Q: The target is a RidA family protein from Hyphomicrobiales: MTVKILSPKGAIAPTGTWSVGVRAGDFVFVAGMRGIEPSSNIMLEGEEARIRQAFTNMETIAASEGASLITCVRIVAYVTDMARLRPLVNKVQEELWHGGPYPPRTIVEVSKLNQDDIFEVEGTFYAPPKG

The starting nanobody, numbered sequentially, is: EVQLQASGGGLVQPGGSLRLSCAASGIISRIYYMSWYRQAPGKQREVVATIFHTGRIYYQDSVEGRFTISRDMAKNTVYLQMNSLKPEDTAVYFCNALISGREVYDYWGQGTQVTVSS

A model of the two together, with the target as the first chain:
Amino acid sequence: MTVKILSPKGAIAPTGTWSVGVRAGDFVFVAGMRGIEPSSNIMLEGEEARIRQAFTNMETIAASEGASLITCVRIVAYVTDMARLRPLVNKVQEELWHGGPYPPRTIVEVSKLNQDDIFEVEGTFYAPPKG
Amino acid sequence: EVQLQASGGGLVQPGGSLRLSCAASGIISRIYYMSWYRQAPGKQREVVATIFHTGRIYYQDSVEGRFTISRDMAKNTVYLQMNSLKPEDTAVYFCNALISGREVYDYWGQGTQVTVSS
């Protein structure tokens, strides 16, 4: 089994000891994504905007391998305030998944995210090579 | 149930342009995305561009700035405008879509040849 490191142009660029994604066989694993605009590397203002950007940053990595949010088979979401943020996460997921079906999800509250951010999401995608 | 009909390939000189189209027909409840793929001889099929139901677009690095994907939602049709074509764009181009009819399924159209040669 070979592992392919992903680095599509226009996606979030790794800033340290991590990769934005890898392919291992039929699966694509995407690193934790936050609400950072990829071209400027600036964290967006607004909680809903950050949540949407985090998901679409993940979508870009998946799309480079022919996958989509619909072919996501697992997400883990991290929030800094469950009561306030989980409804926003649900709202954004309803939009991006076009009303479903939805992947298995873990959502947890954490005391702090990097740069005092509010939301981070990681995902695994079923993306058998097409060809 | 669902069929994708692709057209628009051909032979052009370097620097030229082509426009591909792909229409989806049949029993369609939702279209999650429509994509263009290409496959050059001896190579793996690769995604070129995708337009998601939200209107968000993904482009492969090598085509961004030269290719434009667009859609006509009323006709369930996706287009690929290919400008500034290069010999390395030579491939069979396929349209692909993830569509919900009775179930969610990944549909493929027939390939259309694009050849960029002087």
């Amino acid at each position: 089994m070979t592992v392919k490191i992903l680095s599509p142009k226009g996606a979030i660029a790794p800033t340290g000891t991590w990769s934005v994604g890898v392919r291992a066989g039929d699966f694509v694993f995407v690193a934790g994504m936050r609400g950072i605009e990829p071209s400027s590397n600036i964290m967006l203002e607004g909680e809903e905007a950050r949540i949407r950007q985090a998901f679409t940053n993940m979508e870009t990595i998946a799309a480079s391998e022919g996958a989509s949010l619909i072919t996501c088979v697992r997400i883990v979401a991290y929030v800094t305030d469950m009561a306030r943020l989980r409804p926003l996460v649900n709202k954004v997921q309803e939009e991006l998944w076009h009303g479903g079906p939805y992947p298995p999800r873990t959502i947890v509250e954490v005391s702090k995210l990097n740069q005092d951010d509010i939301f981070e999401v990681e995902g695994t995608f079923y993306a058998p090579p097409k060809g | 149930e669902v069929q994708l009909q692709a057209s628009g390939g051909g032979l052009v000189q370097p620097g030229g342009s082509l426009r591909l189209s792909c229409a989806a027909s049949g029993i369609i409840s939702r279209i999650y995305y429509m994509s263009w793929y290409r496959q050059a001889p001896g190579k793996q099929r690769e995604v070129v561009a995708t337009i998601f139901h939200t209107g968000r677009i993904y482009y492969q690095d090598s085509v961004e700035g030269r290719f434009t994907i667009s859609r006509d939602m009323a006709k369930n049709t996706v287009y690929l405008q290919m400008n500034s074509l290069k010999p390395e764009d030579t491939a069979v181009y396929f349209c692909n879509a993830l569509i919900s009819g009775r179930e969610v399924y990944d549909y493929w159209g027939q390939g259309t040849q694009v050849t960029v040669s002087s």

All structures and binding effects here are computed, not measured.

What happens when the nanobody's arginine 56 changes to glutamine and leucine 98 to lysine?

A: Predicted binding is greatly reduced, so the starting design remains the current lead. Arg56, in CDR2, forms a salt bridge with target Glu59 and hydrogen bonds to Thr56 and Thr60, while Leu98, in CDR3, rests against target Ile70. Glutamine lacks the charge for that bridge, but the mutant cannot be placed reliably and either mutation could be responsible.

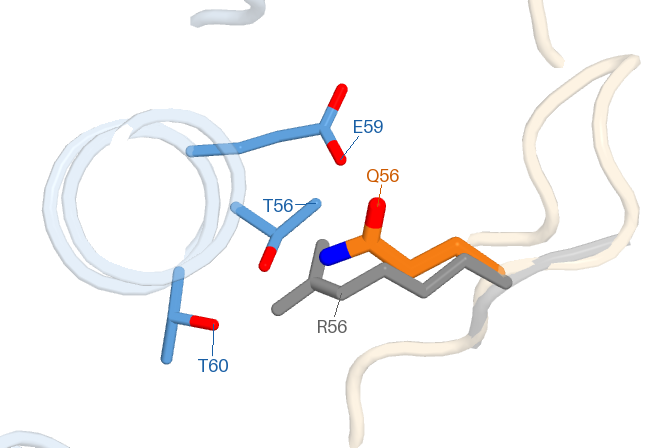
Arginine 56 to glutamine, overlaid on the earlier pose near target Thr56, Glu59 and Thr60, with the old side chain gray, the new orange and the target blue. Here and below, any dashes link polar atoms that lie close in one sampled model; the discussion ignores those that don't recur across predictions.

Q: What about arginine 102 to proline and glutamate 103 to valine, in CDR3?

A: This pair is predicted to stabilize the complex and becomes the current lead. Neither original residue holds a steady contact, and the new proline only grazes target Pro101. Elsewhere, nanobody Tyr32 trades a hydrogen bond to target Gly100 for bonds to Glu59 and the Leu96 backbone. The benefit may be indirect, perhaps through loop shape.

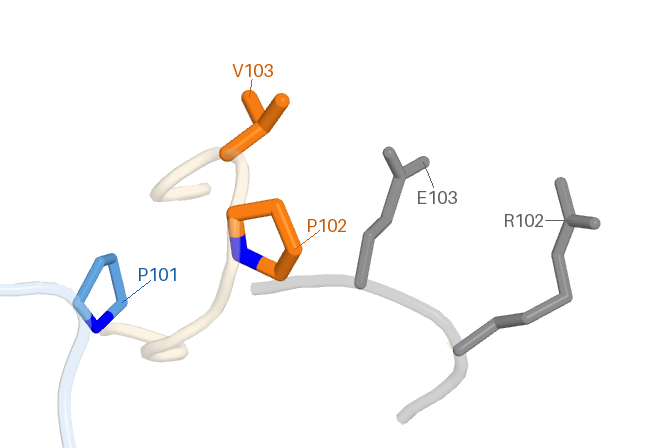
Arginine 102 to proline and glutamate 103 to valine near target Pro101, with the old binder overlaid on the new pose.

Q: And aspartate 106 to glutamate, also in CDR3?

A: Predicted binding is essentially unchanged, and the current lead stays. Both acids form a salt bridge with target Lys130, though nanobody Tyr33 and Tyr37 lose their hydrogen bonds to that lysine. The extra length seems tolerable when the charge is kept.

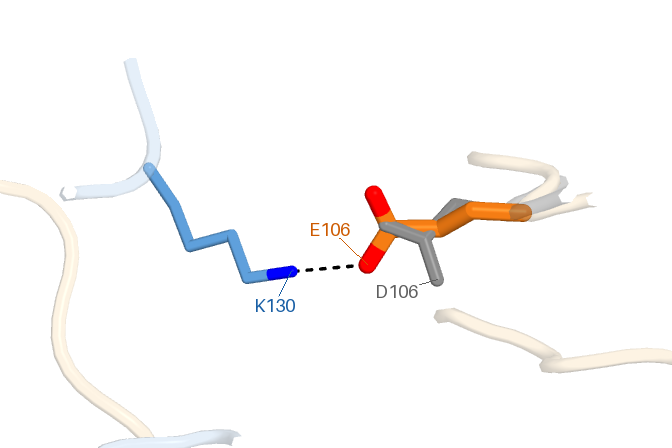
Aspartate 106 to glutamate beside target Lys130.

Q: How does tyrosine 32 to serine fare with aspartate 106 to valine?

A: The mutant is predicted to be very harmful and is dropped. Tyr32, in CDR1, lies against target Ser68, Ile70, Trp97 and His98, a span too wide for serine, and valine cannot pair with Lys130's charge. Both losses are plausible causes, but the mutant's position is uncertain.

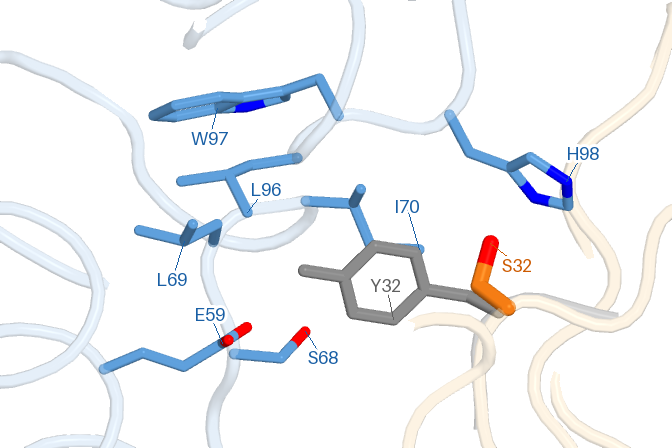
Tyrosine 32 to serine, overlaid on the earlier pose near target Glu59, Ile70 and His98.

Q: What of histidine 53 to asparagine in CDR2, with serine 100 to aspartate in CDR3?

A: These are expected to reduce affinity sharply, so neither is kept. His53 hydrogen bonds to the target's Leu96 backbone and nestles against Leu96 and His98, whereas Ser100 only brushes the target. Losing the ring or adding a charge could matter; no dependable arrangement emerges to settle it.

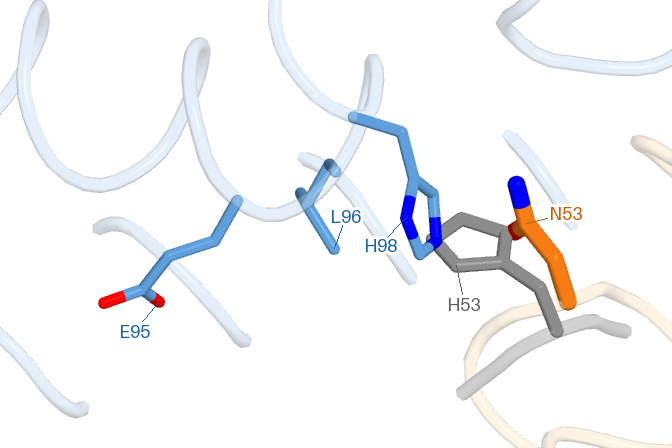
Histidine 53 to asparagine near target Glu95, Leu96 and His98.

Q: Suppose leucine 98 changes to valine and serine 100 to tyrosine?

A: Predicted binding falls steeply, and the current lead stands. The shorter valine scarcely reaches target Ile70, while the tyrosine settles against Ile70 and His98. That added contact evidently does not guarantee a better fit.

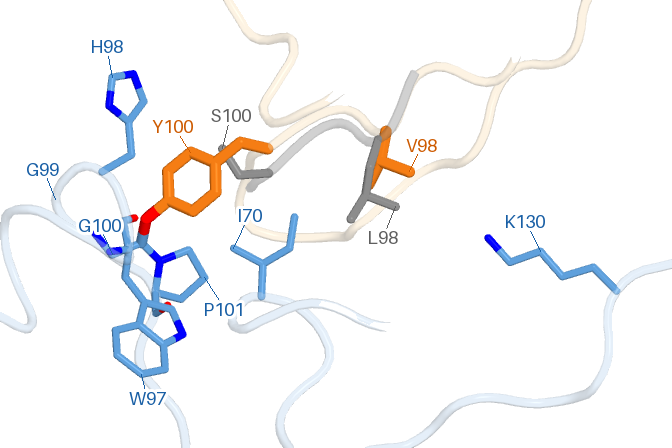
Leucine 98 to valine and serine 100 to tyrosine near target Ile70 and His98.

Q: And leucine 98 to glutamate with isoleucine 99 to leucine?

A: The pair is expected to enhance affinity, and both mutations enter the current lead. Glu98 exchanges leucine's contact with target Ile70 for a salt bridge to Lys130, while residue 99 still only skims Ile70. Nanobody Ser100 now leans on Ile70, and Val104 on Thr71. The new charge pairing may help, though its effect is not isolated.

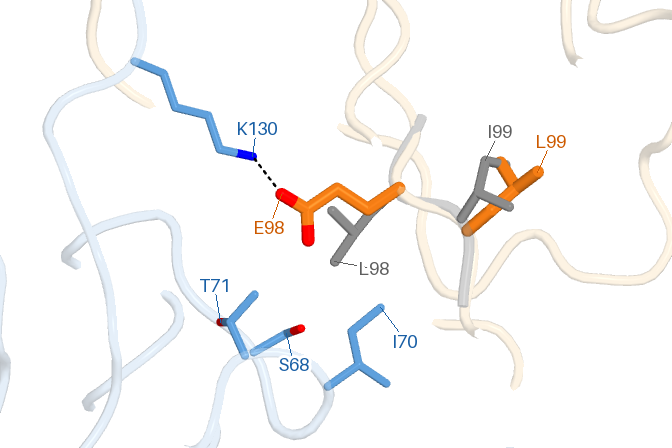
Leucine 98 to glutamate and isoleucine 99 to leucine near target Ile70 and Lys130.

Q: What does aspartate 106 to leucine do alone?

A: It is predicted to destabilize the complex severely and is discarded. Leucine makes no steady contact, the nanobody shifts, and its Tyr33 and Glu98 also let go of target Lys130. Since glutamate is tolerated here, negative charge probably matters.

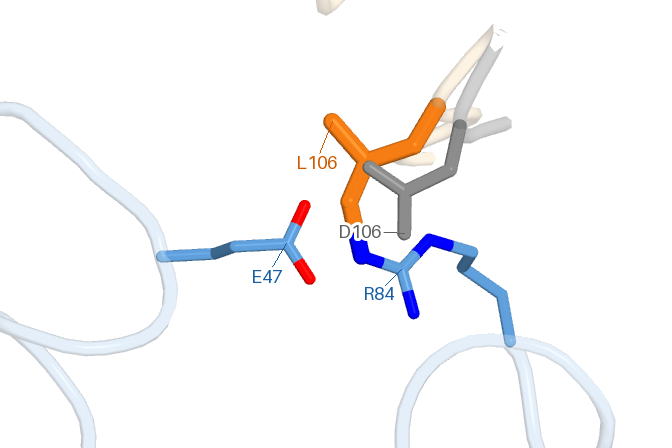
Aspartate 106 to leucine with target Glu47 and Arg84, the old binder overlaid on the new pose.

Q: How about tyrosine 33 to serine, in CDR1?

A: Predicted binding is improved, making this the current lead. Serine gives up tyrosine's contact with target Ser68 and its hydrogen bond to Lys130. Nanobody Glu98 also leaves Lys130, instead hydrogen bonding to Ser68 and lying against Ile70. Removing the ring may make room for that arrangement.

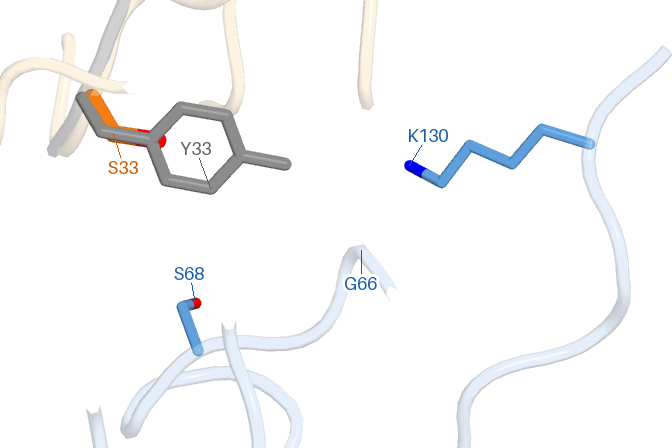
Tyrosine 33 to serine near target Gly66, Ser68 and Lys130.

Q: What follows from tyrosine 58 to glycine in CDR2, plus aspartate 106 to tryptophan?

A: A large loss of affinity is expected, so both are left behind. Glycine abandons the ring's contact with target Ala63 and Ser64, on a helix. Tryptophan touches target Thr71 and Lys130 but cannot replace the salt bridge.

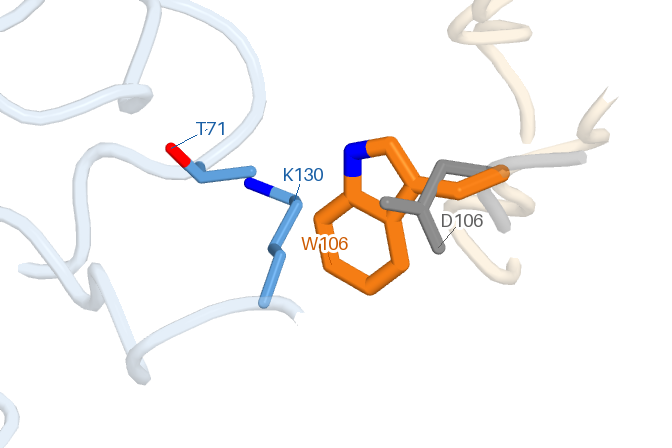
Aspartate 106 to tryptophan beside target Thr71 and Lys130.

Q: And tyrosine 32 to leucine with tyrosine 58 to arginine?

A: Together they are predicted to be strongly harmful, and the current lead holds. Leucine lacks the hydroxyl for hydrogen bonding to target Glu59, and arginine replaces the ring against Ala63 with a flexible, charged chain. The mutant has no trustworthy placement, so these remain guesses.

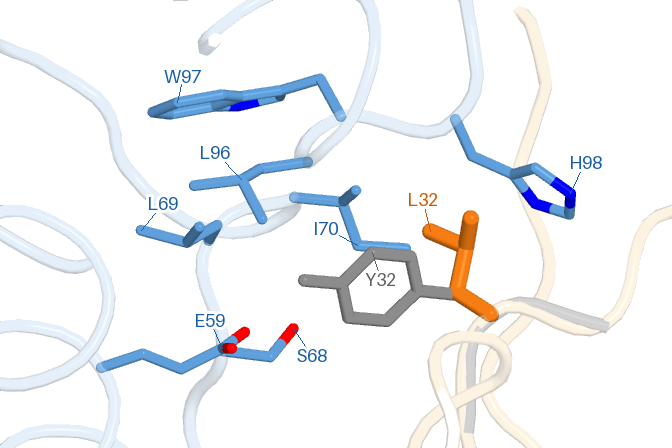
Tyrosine 32 to leucine, overlaid on the earlier pose near target Glu59, Ile70 and Leu96.

Q: What about serine 29 to threonine in CDR1, with histidine 53 to aspartate?

A: Predicted binding is reduced, and the mutant is set aside. Residue 29 loses a faint contact with target His98. Asp53 hydrogen bonds to His98 but gives up histidine's snug fit and its bond to the Leu96 backbone, which nanobody Tyr32 also releases. A ring may suit this spot better.

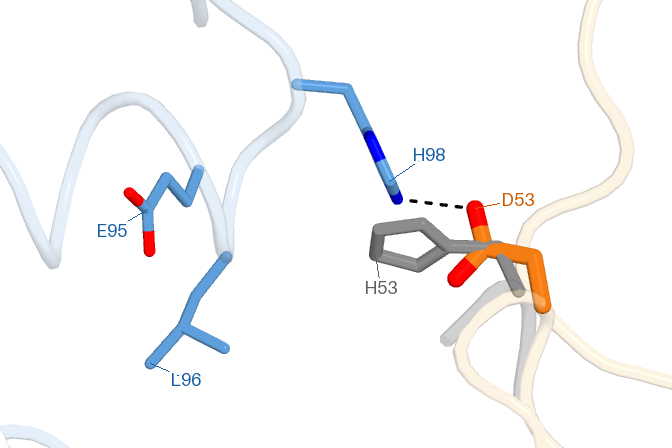
Histidine 53 to aspartate near target Glu95, Leu96 and His98.

Q: How does tyrosine 32 to asparagine do with glutamate 98 to phenylalanine?

A: The complex is predicted to be greatly destabilized, so neither carries forward. Asparagine has less reach than tyrosine between target Glu59 and Ile70, and phenylalanine cannot take over glutamate's hydrogen bond to Ser68. Where this mutant sits is unclear.

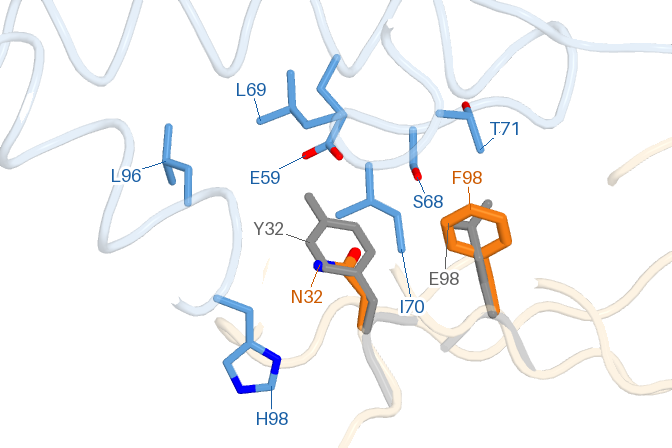
Tyrosine 32 to asparagine and glutamate 98 to phenylalanine, overlaid on the earlier pose near target Glu59, Ser68 and Ile70.

Q: And phenylalanine 52 to tyrosine in CDR2, with leucine 99 to phenylalanine?

A: Expected affinity drops sharply, leaving the current lead in place. Residue 52 still rests on target Glu59, and residue 99 still grazes Ile70. Nanobody Tyr32 loses its bond to target Leu96 and Arg30 gains one to target Gly100, but the contacts do not explain so large a drop.

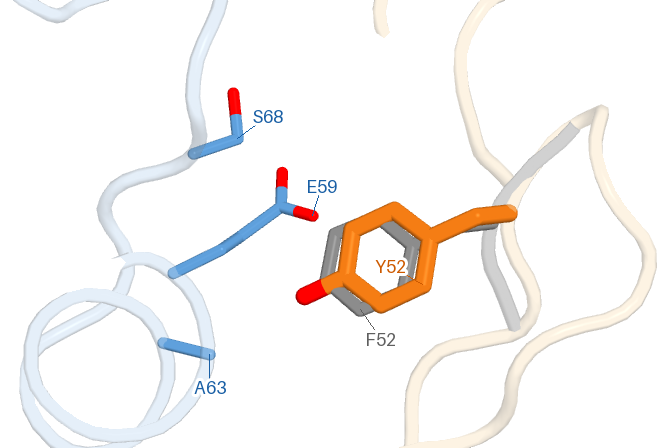
Phenylalanine 52 to tyrosine near target Glu59, Ala63 and Ser68.

Q: What about tyrosine 58 to phenylalanine with valine 104 to leucine in CDR3?

A: These are predicted to be harmless, though without a gain they are not adopted. Phe58 keeps the contact with target Ala63 and Ser64, suggesting the hydroxyl is dispensable, and Leu104 meets target Ile70 as valine does.

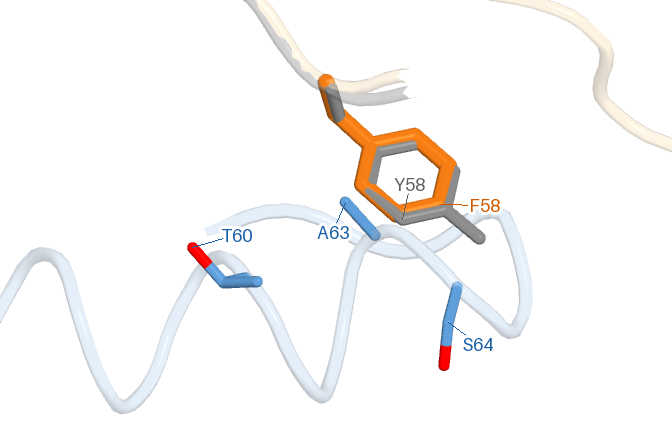
Tyrosine 58 to phenylalanine near target Thr60, Ala63 and Ser64.

Q: And tyrosine 32 to arginine with glycine 101 to glutamate in CDR3?

A: Predicted binding is much reduced, and the mutant is dropped. Arginine puts a charge where the ring meets target Ile70, and glutamate adds bulk where glycine brushes target Gly100 and Pro101. With no convincing arrangement predicted, the cause stays open.

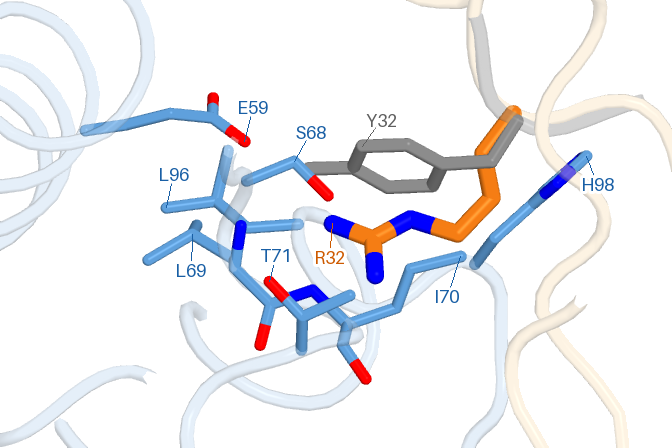
Tyrosine 32 to arginine, overlaid on the earlier pose near target Glu59, Ile70 and Leu96.

Q: Which design comes out best overall?

A: The one carrying tyrosine 33 to serine, leucine 98 to glutamate, isoleucine 99 to leucine, arginine 102 to proline and glutamate 103 to valine. Its interface is confidently modelled, and its predicted binding far exceeds the start's: EVQLQASGGGLVQPGGSLRLSCAASGIISRIYSMSWYRQAPGKQREVVATIFHTGRIYYQDSVEGRFTISRDMAKNTVYLQMNSLKPEDTAVYFCNAELSGPVVYDYWGQGTQVTVSS

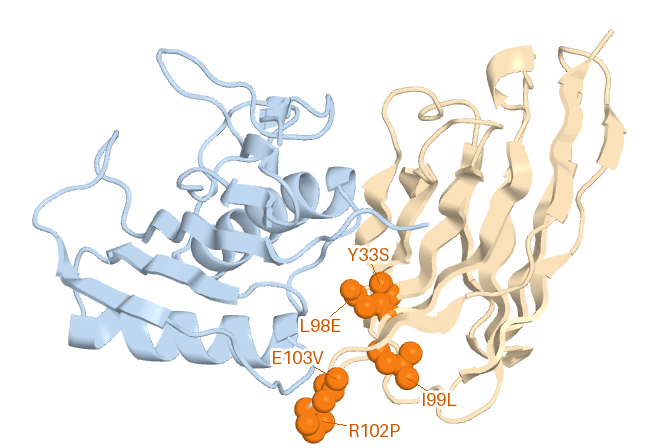
The whole final complex, with the target pale blue, the binder pale orange and the changed side chains as orange spheres.

Q: What does this target want from a binder?

A: The predictions favor an acid at nanobody position 106 facing target Lys130, with framework Tyr37 and Trp108 alongside. They favor a small residue at 33, together with Glu98 reaching target Ser68, and accept valine or leucine at 104 against Ile70.

Along the target's helices, they favor keeping Tyr32 between Glu59 and Leu96, His53 against Leu96, Arg56 paired with Glu59, Phe52 beside that glutamate, and an aromatic ring at 58 over Ala63 and Ser64. These preferences are less certain, because each position changes only alongside another.

The clearest thing to avoid is a nonpolar residue at 106. Every mutant replacing Tyr32 or His53 also fares worse in the predictions, as does each that adds an aromatic ring to CDR3.